This site on a Deinococcus nuclease poses a mixed chemical problem. Its strands expose greasy side chains among scattered charges, while a neighbouring loop offers serine hydroxyls and bare backbone. A binder must cover the first surface and satisfy the second, where any polar group it buries needs a partner.

The target: MMALLMFRRALLVSLLLSSPALAQSSGVSGRLLFFNDECSFMLDLGLNTPSSSLGGKLSGVKCKEGAAAAVRKLITKDARVQFKVTKVSSYPEGTLTFRNQDIADWLVSKKLAVRGS

The starting antibody Fv: VH: EVQLQESGPSLVKPSQTLSLTCSVTGDSVSSNQWSWIRKFPGNKLEYMGYIDLLGIKNYHPSLKSRISITRDTSKNQHYLQLSSVTTEDTATYYCANGGGGYWGEGTLVTVSA VL: DIVLTQSPATLSVTPGDSVSLSCRASQSVEPMLHWYQQKSHESPRLLIKYADELISGIPSRFSGSGSGTDFTLSINSVETEDFGMYFCQQLFLNPYTFGGGTKLEIK

Predicted starting complex, target first:
Amino acid sequence: MMALLMFRRALLVSLLLSSPALAQSSGVSGRLLFFNDECSFMLDLGLNTPSSSLGGKLSGVKCKEGAAAAVRKLITKDARVQFKVTKVSSYPEGTLTFRNQDIADWLVSKKLAVRGS
Amino acid sequence: EVQLQESGPSLVKPSQTLSLTCSVTGDSVSSNQWSWIRKFPGNKLEYMGYIDLLGIKNYHPSLKSRISITRDTSKNQHYLQLSSVTTEDTATYYCANGGGGYWGEGTLVTVSA
Amino acid sequence: DIVLTQSPATLSVTPGDSVSLSCRASQSVEPMLHWYQQKSHESPRLLIKYADELISGIPSRFSGSGSGTDFTLSINSVETEDFGMYFCQQLFLNPYTFGGGTKLEIK
């Protein structure tokens, strides 16, 4: 029971905020190393070692020519993004978020991606 | 402070399965991407594959039918299995983290009848 | 597979010389290129990640540059401990291939 009388709310929030578990619902954080016109990307997680990377793909959209350039304008090499895996096929697939902006949604709004497989 | 150490047989017969263990100290096996690399006679390096933080595996396409990379968080180890070996699999085998910042000392495995 | 061609295969120099080692990719690998040093009977040591990011603890005489298909590792004023093999590796597309290496040796 996470809602203990003494420290329930504070402990729960502290556990969620300080948790090292990258498999939690908040996903993993990393630097966006590249993003291409097929909605594929690579993150540098920078965890407990000098270099750790995770490849992924946006779920539920198909990117168009120009998506990569637009994402690079929005998200520079050193900026951090959040990747939440929602499906695993040949790649981890999921949602990529920058400063609370879902990147798939943003690309669709710019007509640089379409919903669907 | 992170240290990796390979262990396993140094001699394997053709058609058998090569099994190697990488023991990790100074880091959690669940917090990193872990990989296997081999160096053939003649100084040719081959990246064999990895297991990522989520447990998802990515293998060299030429090895995909014979390779398995796994991990055990309770023992803080990750493993390589390579089935149906031939003399062409003779190499020094290294475990490393996926970004290449930490490497084991390497272990020579000879495949010979 | 992405082919990485390293040149020269062997580079003979005197300590104090400055050198550049080349790695050329058969297609763009963006900045997804690492440089390693491997001395005899030792494991590879990562020097540079992502084309130009120097690894903590590696001497500042090492530097990396390039993007796309053409990459360079530079060693400013080679020291005696720098002799050995140097490899590049791309991490853009599976399989994550290595170059054939450059041997840096004393003249």
């Amino acid at each position: 029971m996470m809602a203990l009388l003494m420290f329930r709310r504070a402990l729960l929030v502290s556990l969620l905020l300080s948790s090292p578990a990258l498999a939690q619902s908040s996903g993993v954080s990393g630097r966006l190393l590249f993003f291409n016109d097929e909605c594929s990307f690579m993150l540098d997680l920078g965890l407990n070692t000098p270099s750790s990377s995770l490849g992924g793909k946006l779920s539920g959209v198909k990117c168009k020519e120009g998506a990569a350039a637009a994402v690079r304008k929005l998200i520079t090499k050193d900026a951090r993004v959040q990747f939440k895996v929602t499906k695993v096929s040949s790649y981890p697939e999921g949602t990529l978020t920058f400063r609370n902006q879902d990147i798939a949604d943003w690309l669709v709004s710019k007509k640089l991606a379409v919903r669907g497989s | 402070e992170v240290q990796l150490q390979e262990s396993g047989p140094s001699l394997v017969k053709p058609s058998q399965t090569l099994s190697l263990t990488c023991s990790v100290t100074g880091d959690s096996v669940s917090s990193n991407q872990w990989s296997w690399i081999r160096k053939f006679p003649g100084n040719k390096l081959e990246y064999m594959g990895y297991i990522d933080l989520l447990g998802i595996k990515n293998y060299h396409p030429s090895l995909k039918s014979r390779i398995s990379i796994t991990r055990d968080t309770s023992k803080n180890q990750h493993y390589l299995q390579l089935s149906s070996v031939t003399t062409e699999d003779t190499a020094t085998y290294y475990c490393a983290n996926g970004g290449g910042g930490y490497w084991g000392e390497g272990t020579l495995v000879t495949v010979s009848a | 597979d992405i082919v990485l061609t390293q040149s020269p295969a062997t580079l003979s120099v005197t300590p104090g010389d400055s050198v550049s080692l080349s790695c050329r990719a058969s297609q763009s690998v963006e900045p997804m290129l690492h440089w390693y040093q491997q001395k005899s009977h030792e494991s590879p040591r990562l020097l540079i990640k992502y084309a130009d990011e120097l690894i903590s603890g590696i001497p500042s005489r090492f530097s990396g540059s390039g993007s796309g298909t053409d990459f360079t590792l530079s060693i400013n004023s080679v020291e005696t401990e720098d002799f050995g093999m140097y490899f590049c590796q791309q991490l853009f597309l599976n399989p994550y291939t290595f170059g054939g290496g450059t041997k840096l040796e004393i003249k």

Every structure and binding verdict here comes from computation, and none from experiment. Binder residues are tagged HC (heavy chain) or LC (light chain), untagged residues are the target's, and numbering runs sequentially along each chain.

## HC position 99

Compared with the starting design, the binder carrying HC Gly99 to Tyr shows a predicted loss of affinity. The glycine makes a backbone-to-backbone hydrogen bond with Ser51. With tyrosine, no reliable binding mode emerges, perhaps because the ring cannot fit so close to the loop.

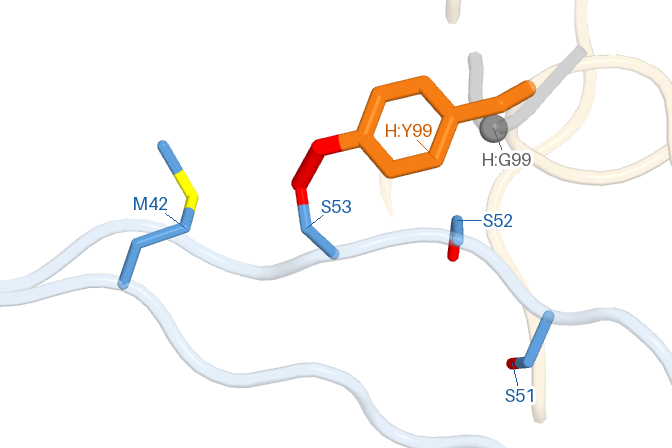
HC Gly99 to Tyr near Met42 and Ser51 to Ser53, with the old side chain gray, the new one orange and target residues blue. Dashes in these pictures mark polar contacts in a single prediction; the description keeps to bonds found in a majority of the models.

## LC position 92

LC Phe92 to Tyr is a predicted improvement, and becomes the best design so far. Either ring rests against Phe34, and elsewhere HC Leu53 loses contact with Leu47. The added hydroxyl preserves the aromatic packing, but these contacts do not explain the gain.

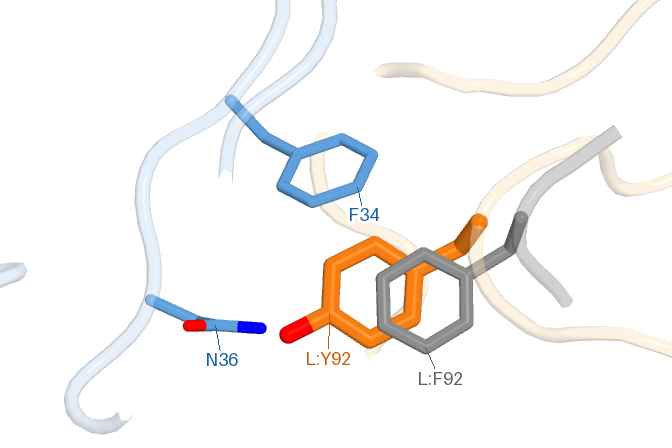
LC Phe92 to Tyr beside Phe34 and Asn36.

## HC positions 30, 33 and 99

With HC Ser30 to Thr, HC Gln33 to Ile and HC Gly99 to Asp, affinity is estimated to be far higher than in the best design so far. All three carry forward.

HC Gly99 had only grazed Ser51 in the previous design. The aspartate bonds to it backbone to backbone and adds further hydrogen bonds with Ser51 and Ser53, a natural role for a short polar side chain. HC Ile33 trades a bond to the Ser53 backbone for greasy contact with Leu47, while HC Thr30 just brushes Leu11. The binder shifts, and HC Asn32 leaves Ser52 for Leu47 and the Asn48 backbone. No single change can take the credit.

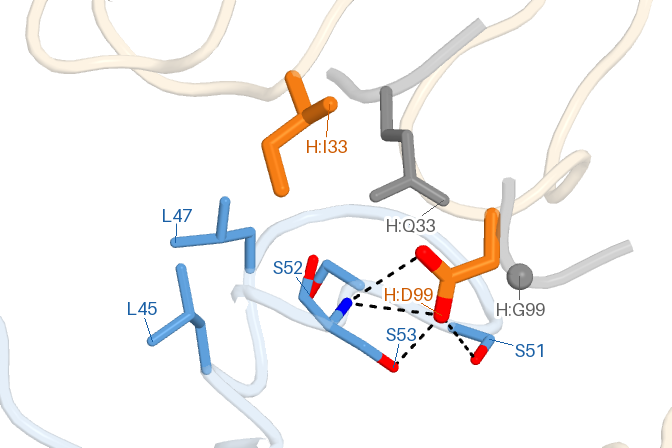
HC Gly99 to Asp and HC Gln33 to Ile, with Leu45, Leu47 and Ser51 to Ser53.

## HC position 101

HC Gly101 to Ala is a large predicted loss for binding. The glycine lightly touches Thr49 and Pro50, but the alanine holds no contact. The binder moves, and HC Asn32 loses Leu47 and Asn48. This spot may need glycine's tiny size or backbone freedom.

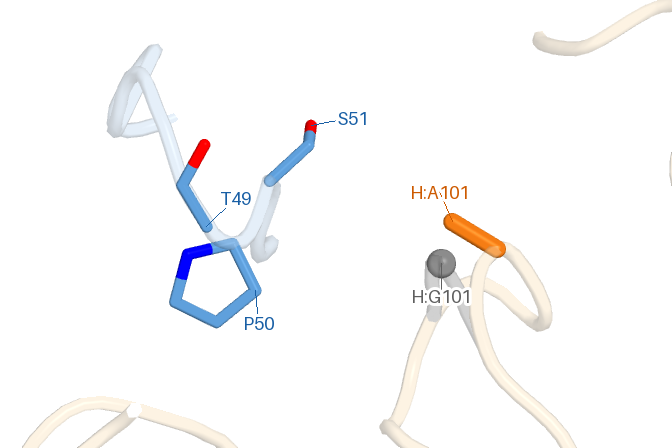
HC Gly101 to Ala beside Thr49, Pro50 and Ser51.

## HC position 32

The binder carrying HC Asn32 to Asp shows a steep drop in predicted affinity. Asparagine lies against Leu47 and hydrogen-bonds to the Asn48 backbone; aspartate does neither, and binder bonds to Thr49 and Ser51 also disappear. The likely reason is that an amide can donate a hydrogen bond to a backbone carbonyl, whereas a carboxylate cannot.

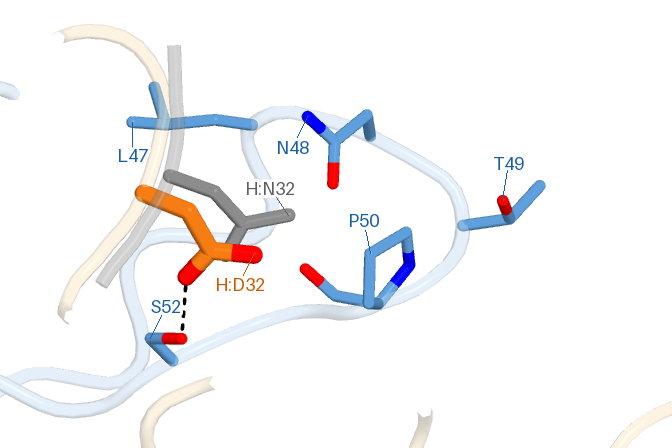
HC Asn32 to Asp, with Leu47 to Pro50 and Ser52.

## HC position 26

For HC Gly26 to Thr, the prediction is a major impairment. A faint contact with Asn48 vanishes, the binder slides, and HC Asn32 again loses its backbone bond. The branched side chain may disturb a loop shape that glycine allows.

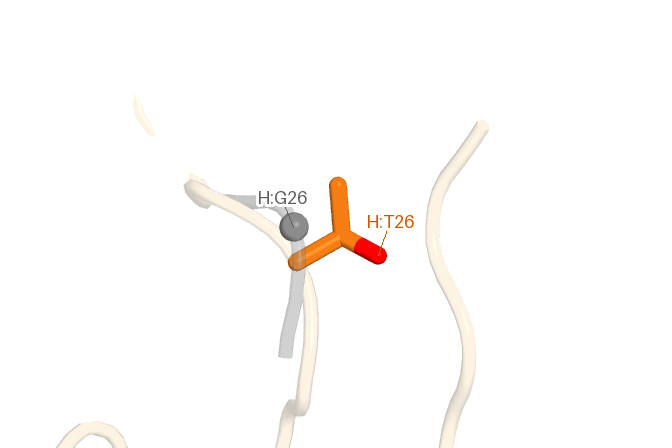
HC Gly26 to Thr, with the old binder laid onto the new pose.

## HC positions 30, 52 and 58

With HC Thr30 to Ala, HC Asp52 to Asn and HC Asn58 to His, estimated affinity stays close to the best design so far, which is retained. Light touches on Leu11 and Ser90 disappear, and HC position 52 loosens against Leu54. These contacts look peripheral, though a new bond from HC Asn97 to the Asn48 backbone could mask a cost.

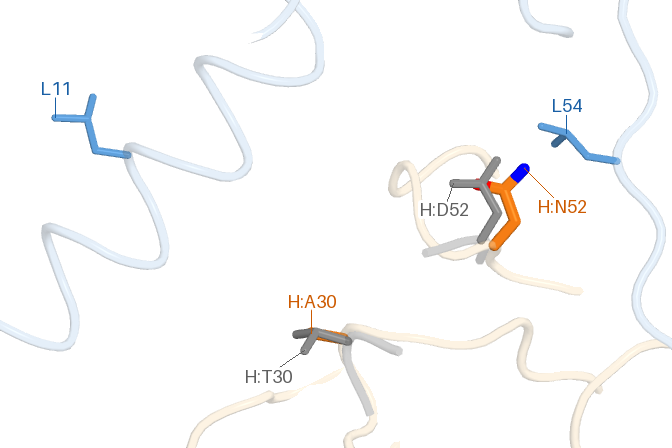
HC Asp52 to Asn and HC Thr30 to Ala, with Leu11 and Leu54.

## LC position 50

LC Tyr50 to Phe is a large modelled loss for binding. Tyrosine packs against Leu33 and Asp44 while hydrogen-bonding to Ser51 and Ser53. Phenylalanine keeps the packing and reaches Arg31, but both bonds go and the binder shifts. The hydroxyl appears to tie this ring to the serine loop.

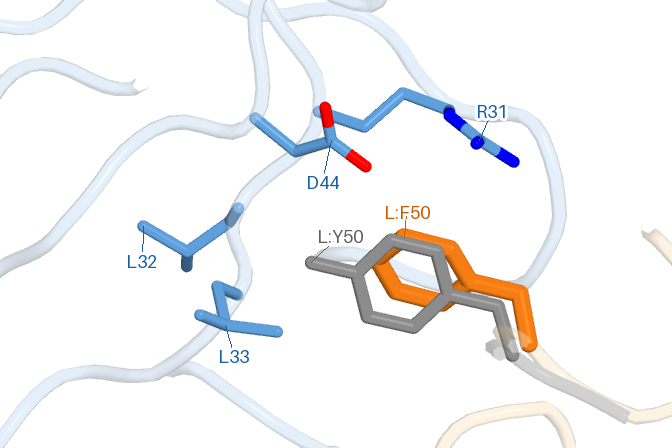
LC Tyr50 to Phe near Arg31, Leu32, Leu33 and Asp44, with the old binder laid onto the new pose.

## HC positions 53 and 102, LC position 94

The binder carrying HC Leu53 to Thr, HC Tyr102 to Gly and LC Asn94 to Phe shows far weaker predicted affinity, with no dependable docking arrangement. HC Leu53 had covered Val28 and Leu47, HC Tyr102 had covered Thr49 and Pro50, and LC Asn94 had no lasting partner. Shrinking two packing residues is a plausible cause, but the three effects cannot be separated.

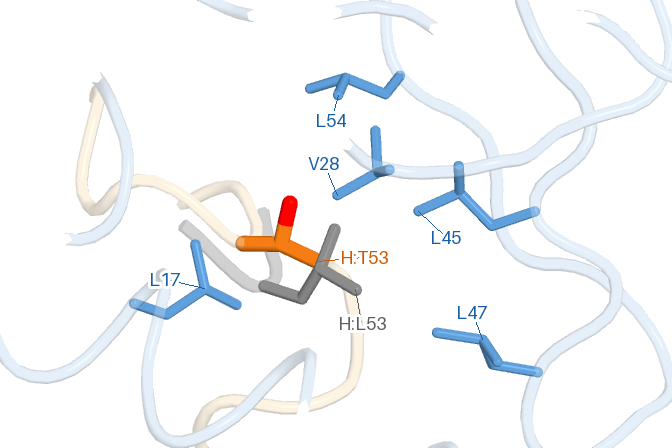
HC Leu53 to Thr, with Leu17, Val28, Leu45, Leu47 and Leu54.

## LC position 50 again

LC Tyr50 to Asn comes out as a major predicted impairment. Asparagine keeps only the Leu33 contact, and the shifted binder puts HC Asp99 near the like-charged Asp44. Taken with the phenylalanine result, this suggests the position needs both the ring's reach and its polar tip.

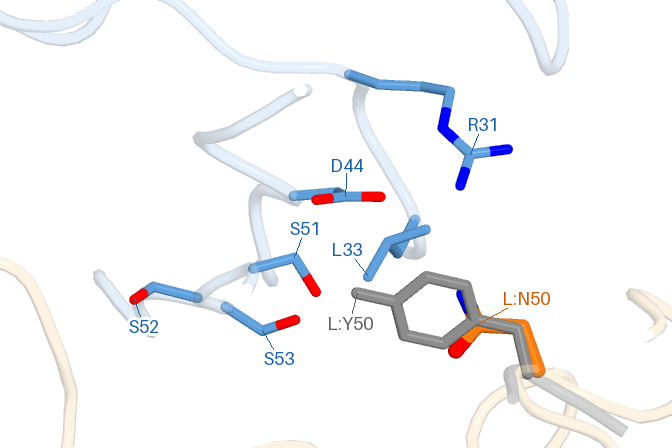
LC Tyr50 to Asn, with Arg31, Leu33, Asp44 and Ser51 to Ser53.

## LC position 95

The LC Pro95 to Lys variant has a higher estimated affinity than the best design so far, and replaces it. Neither residue holds a target contact, so the effect is probably indirect: removing proline may let the loop resettle. LC Glu30 and LC Leu93 now meet Phe34 and HC Asn97 bonds to the Asn48 backbone, although contacts with Leu33, Leu54 and Pro92 are lost.

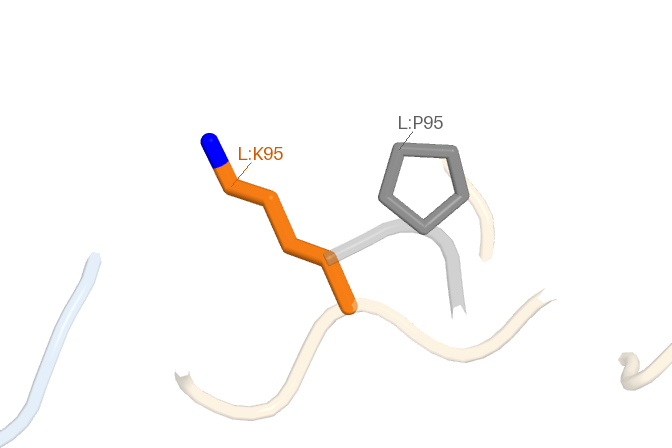
LC Pro95 to Lys, with no target residue near enough to draw.

## LC positions 30, 32 and 53

Together, LC Glu30 to Ile, LC Met32 to Trp and LC Glu53 to Trp are a large predicted loss for binding, leaving no credible pose. LC Glu30 had touched Phe34, flexible LC Met32 had nestled among Leu33, Phe34 and Met42, and LC Glu53 had formed salt bridges with Arg31 and Lys77. Crowding or lost charge pairing could each be responsible.

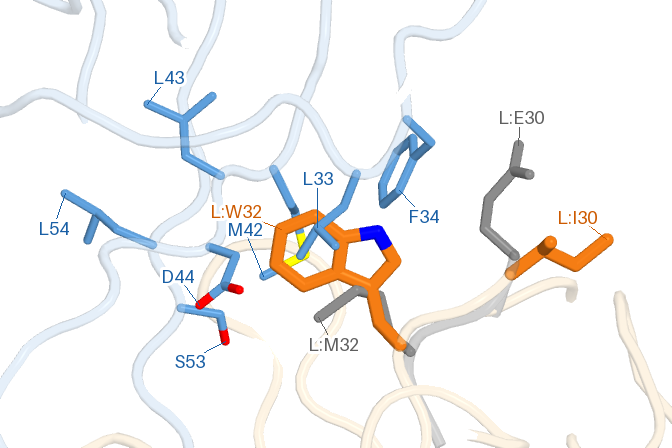
LC Met32 to Trp and LC Glu30 to Ile near Leu33, Phe34 and Met42, with the variant laid onto the earlier pose.

## LC position 30

The binder carrying LC Glu30 to His shows essentially unchanged predicted affinity, and is not adopted. Histidine only skims Phe34, while LC Leu93 picks up Met42. The glutamate's charge seems dispensable here.

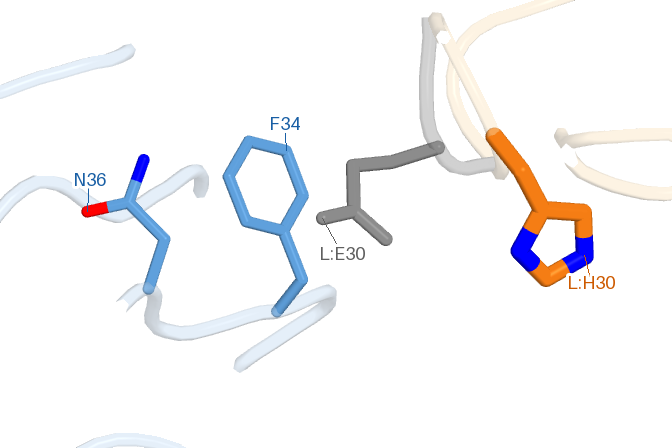
LC Glu30 to His beside Phe34 and Asn36.

## HC position 99 again

HC Asp99 to Asn is a probable wash in the modelling, so aspartate stays. Asparagine preserves the hydrogen bonds to Ser51 and Ser53. Given the earlier tyrosine result, compact size and hydrogen bonding seem to matter more than charge.

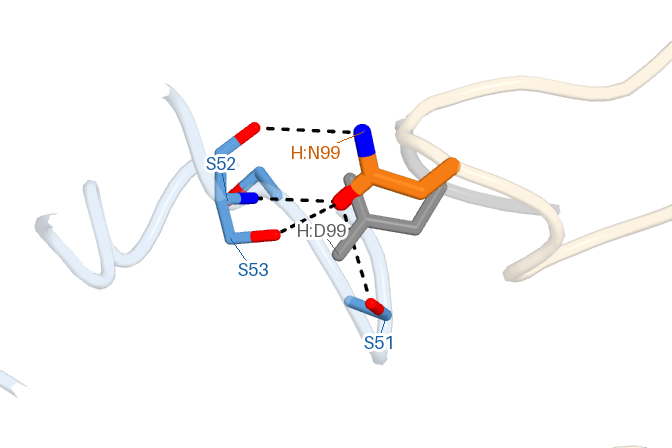
HC Asp99 to Asn beside Ser51, Ser52 and Ser53.

## HC positions 33 and 53, LC position 30

With HC Ile33 to Trp, HC Leu53 to Val and LC Glu30 to Arg, affinity is estimated to be far below the best design so far. The antibody docks differently. HC Ile33 had come to sit loosely near Leu47, but the tryptophan lands on Leu33, Phe34 and Met42. HC position 53 trades Val28 and Leu47 for Gly55, and LC position 30 leaves Phe34. The large ring may not fit the original arrangement, though it is not tested alone.

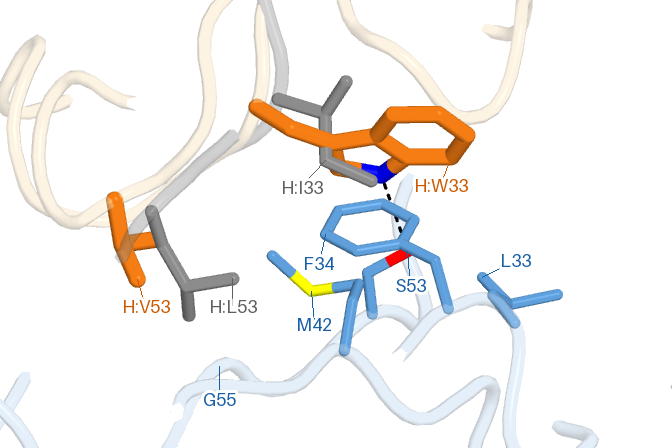
HC Ile33 to Trp and HC Leu53 to Val near Leu33, Phe34, Met42, Ser53 and Gly55, with the old binder laid onto the new pose.

## HC positions 31 and 56, LC position 92

Combining HC Ser31 to Phe, HC Ile56 to Gln and LC Tyr92 to Met is a large predicted loss for binding, with no convincing complex. HC Ser31 had grazed Leu47, HC Ile56 had covered Val85 and Val88, and LC Tyr92 had paired Phe34 packing with a hydrogen bond to Asn36. Added bulk, polarity against valines or the missing ring might each contribute.

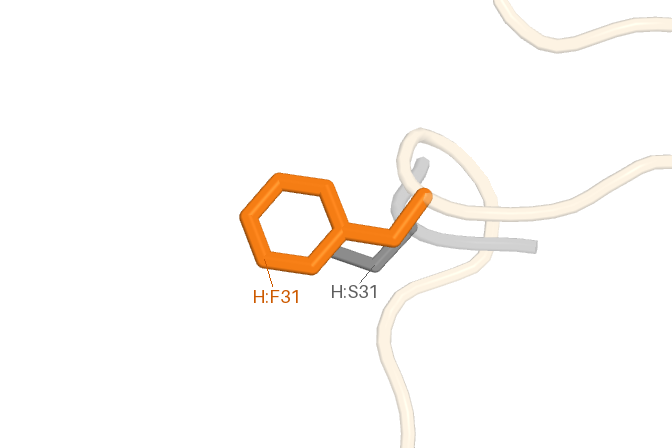
HC Ser31 to Phe, with the variant laid onto the earlier pose.

## What this target wants

The best design overall carries HC Ser30 to Thr, HC Gln33 to Ile, HC Gly99 to Asp, LC Phe92 to Tyr and LC Pro95 to Lys. It is predicted to bind far better than the start, with a confidently modelled interface.

Its sequence: VH: EVQLQESGPSLVKPSQTLSLTCSVTGDSVTSNIWSWIRKFPGNKLEYMGYIDLLGIKNYHPSLKSRISITRDTSKNQHYLQLSSVTTEDTATYYCANGDGGYWGEGTLVTVSA VL: DIVLTQSPATLSVTPGDSVSLSCRASQSVEPMLHWYQQKSHESPRLLIKYADELISGIPSRFSGSGSGTDFTLSINSVETEDFGMYFCQQLYLNKYTFGGGTKLEIK

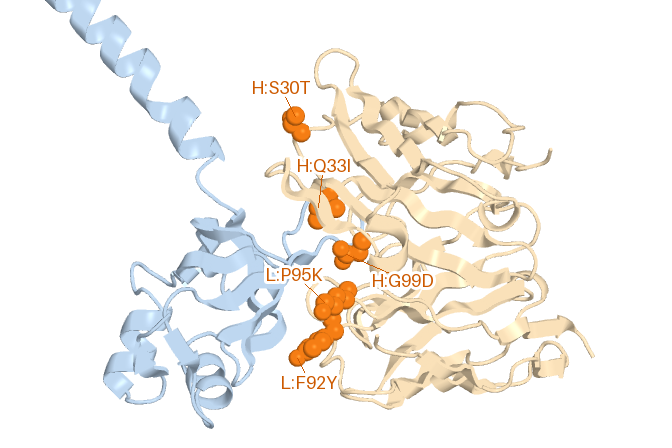
The final complex, with the target pale blue, the binder pale orange and changed side chains as orange spheres.

Along the loop from Leu47 to Ser53, the predictions favor precise hydrogen bonding: an amide at HC 32, a short aspartate or asparagine at HC 99, and tyrosine at LC 50. Around Phe34, they favor tyrosine at LC 92 and, indirectly, lysine over proline at LC 95.

Other preferences rest only on grouped changes: greasy side chains at HC 33, HC 53, HC 56 and LC 32, tyrosine at HC 102 over Pro50, and glutamate at LC 53 facing Arg31 and Lys77.

The predictions argue against replacing the glycines at HC 26 and HC 101, putting a carboxylate at HC 32 or a large ring at HC 99, and removing the LC Tyr50 hydroxyl.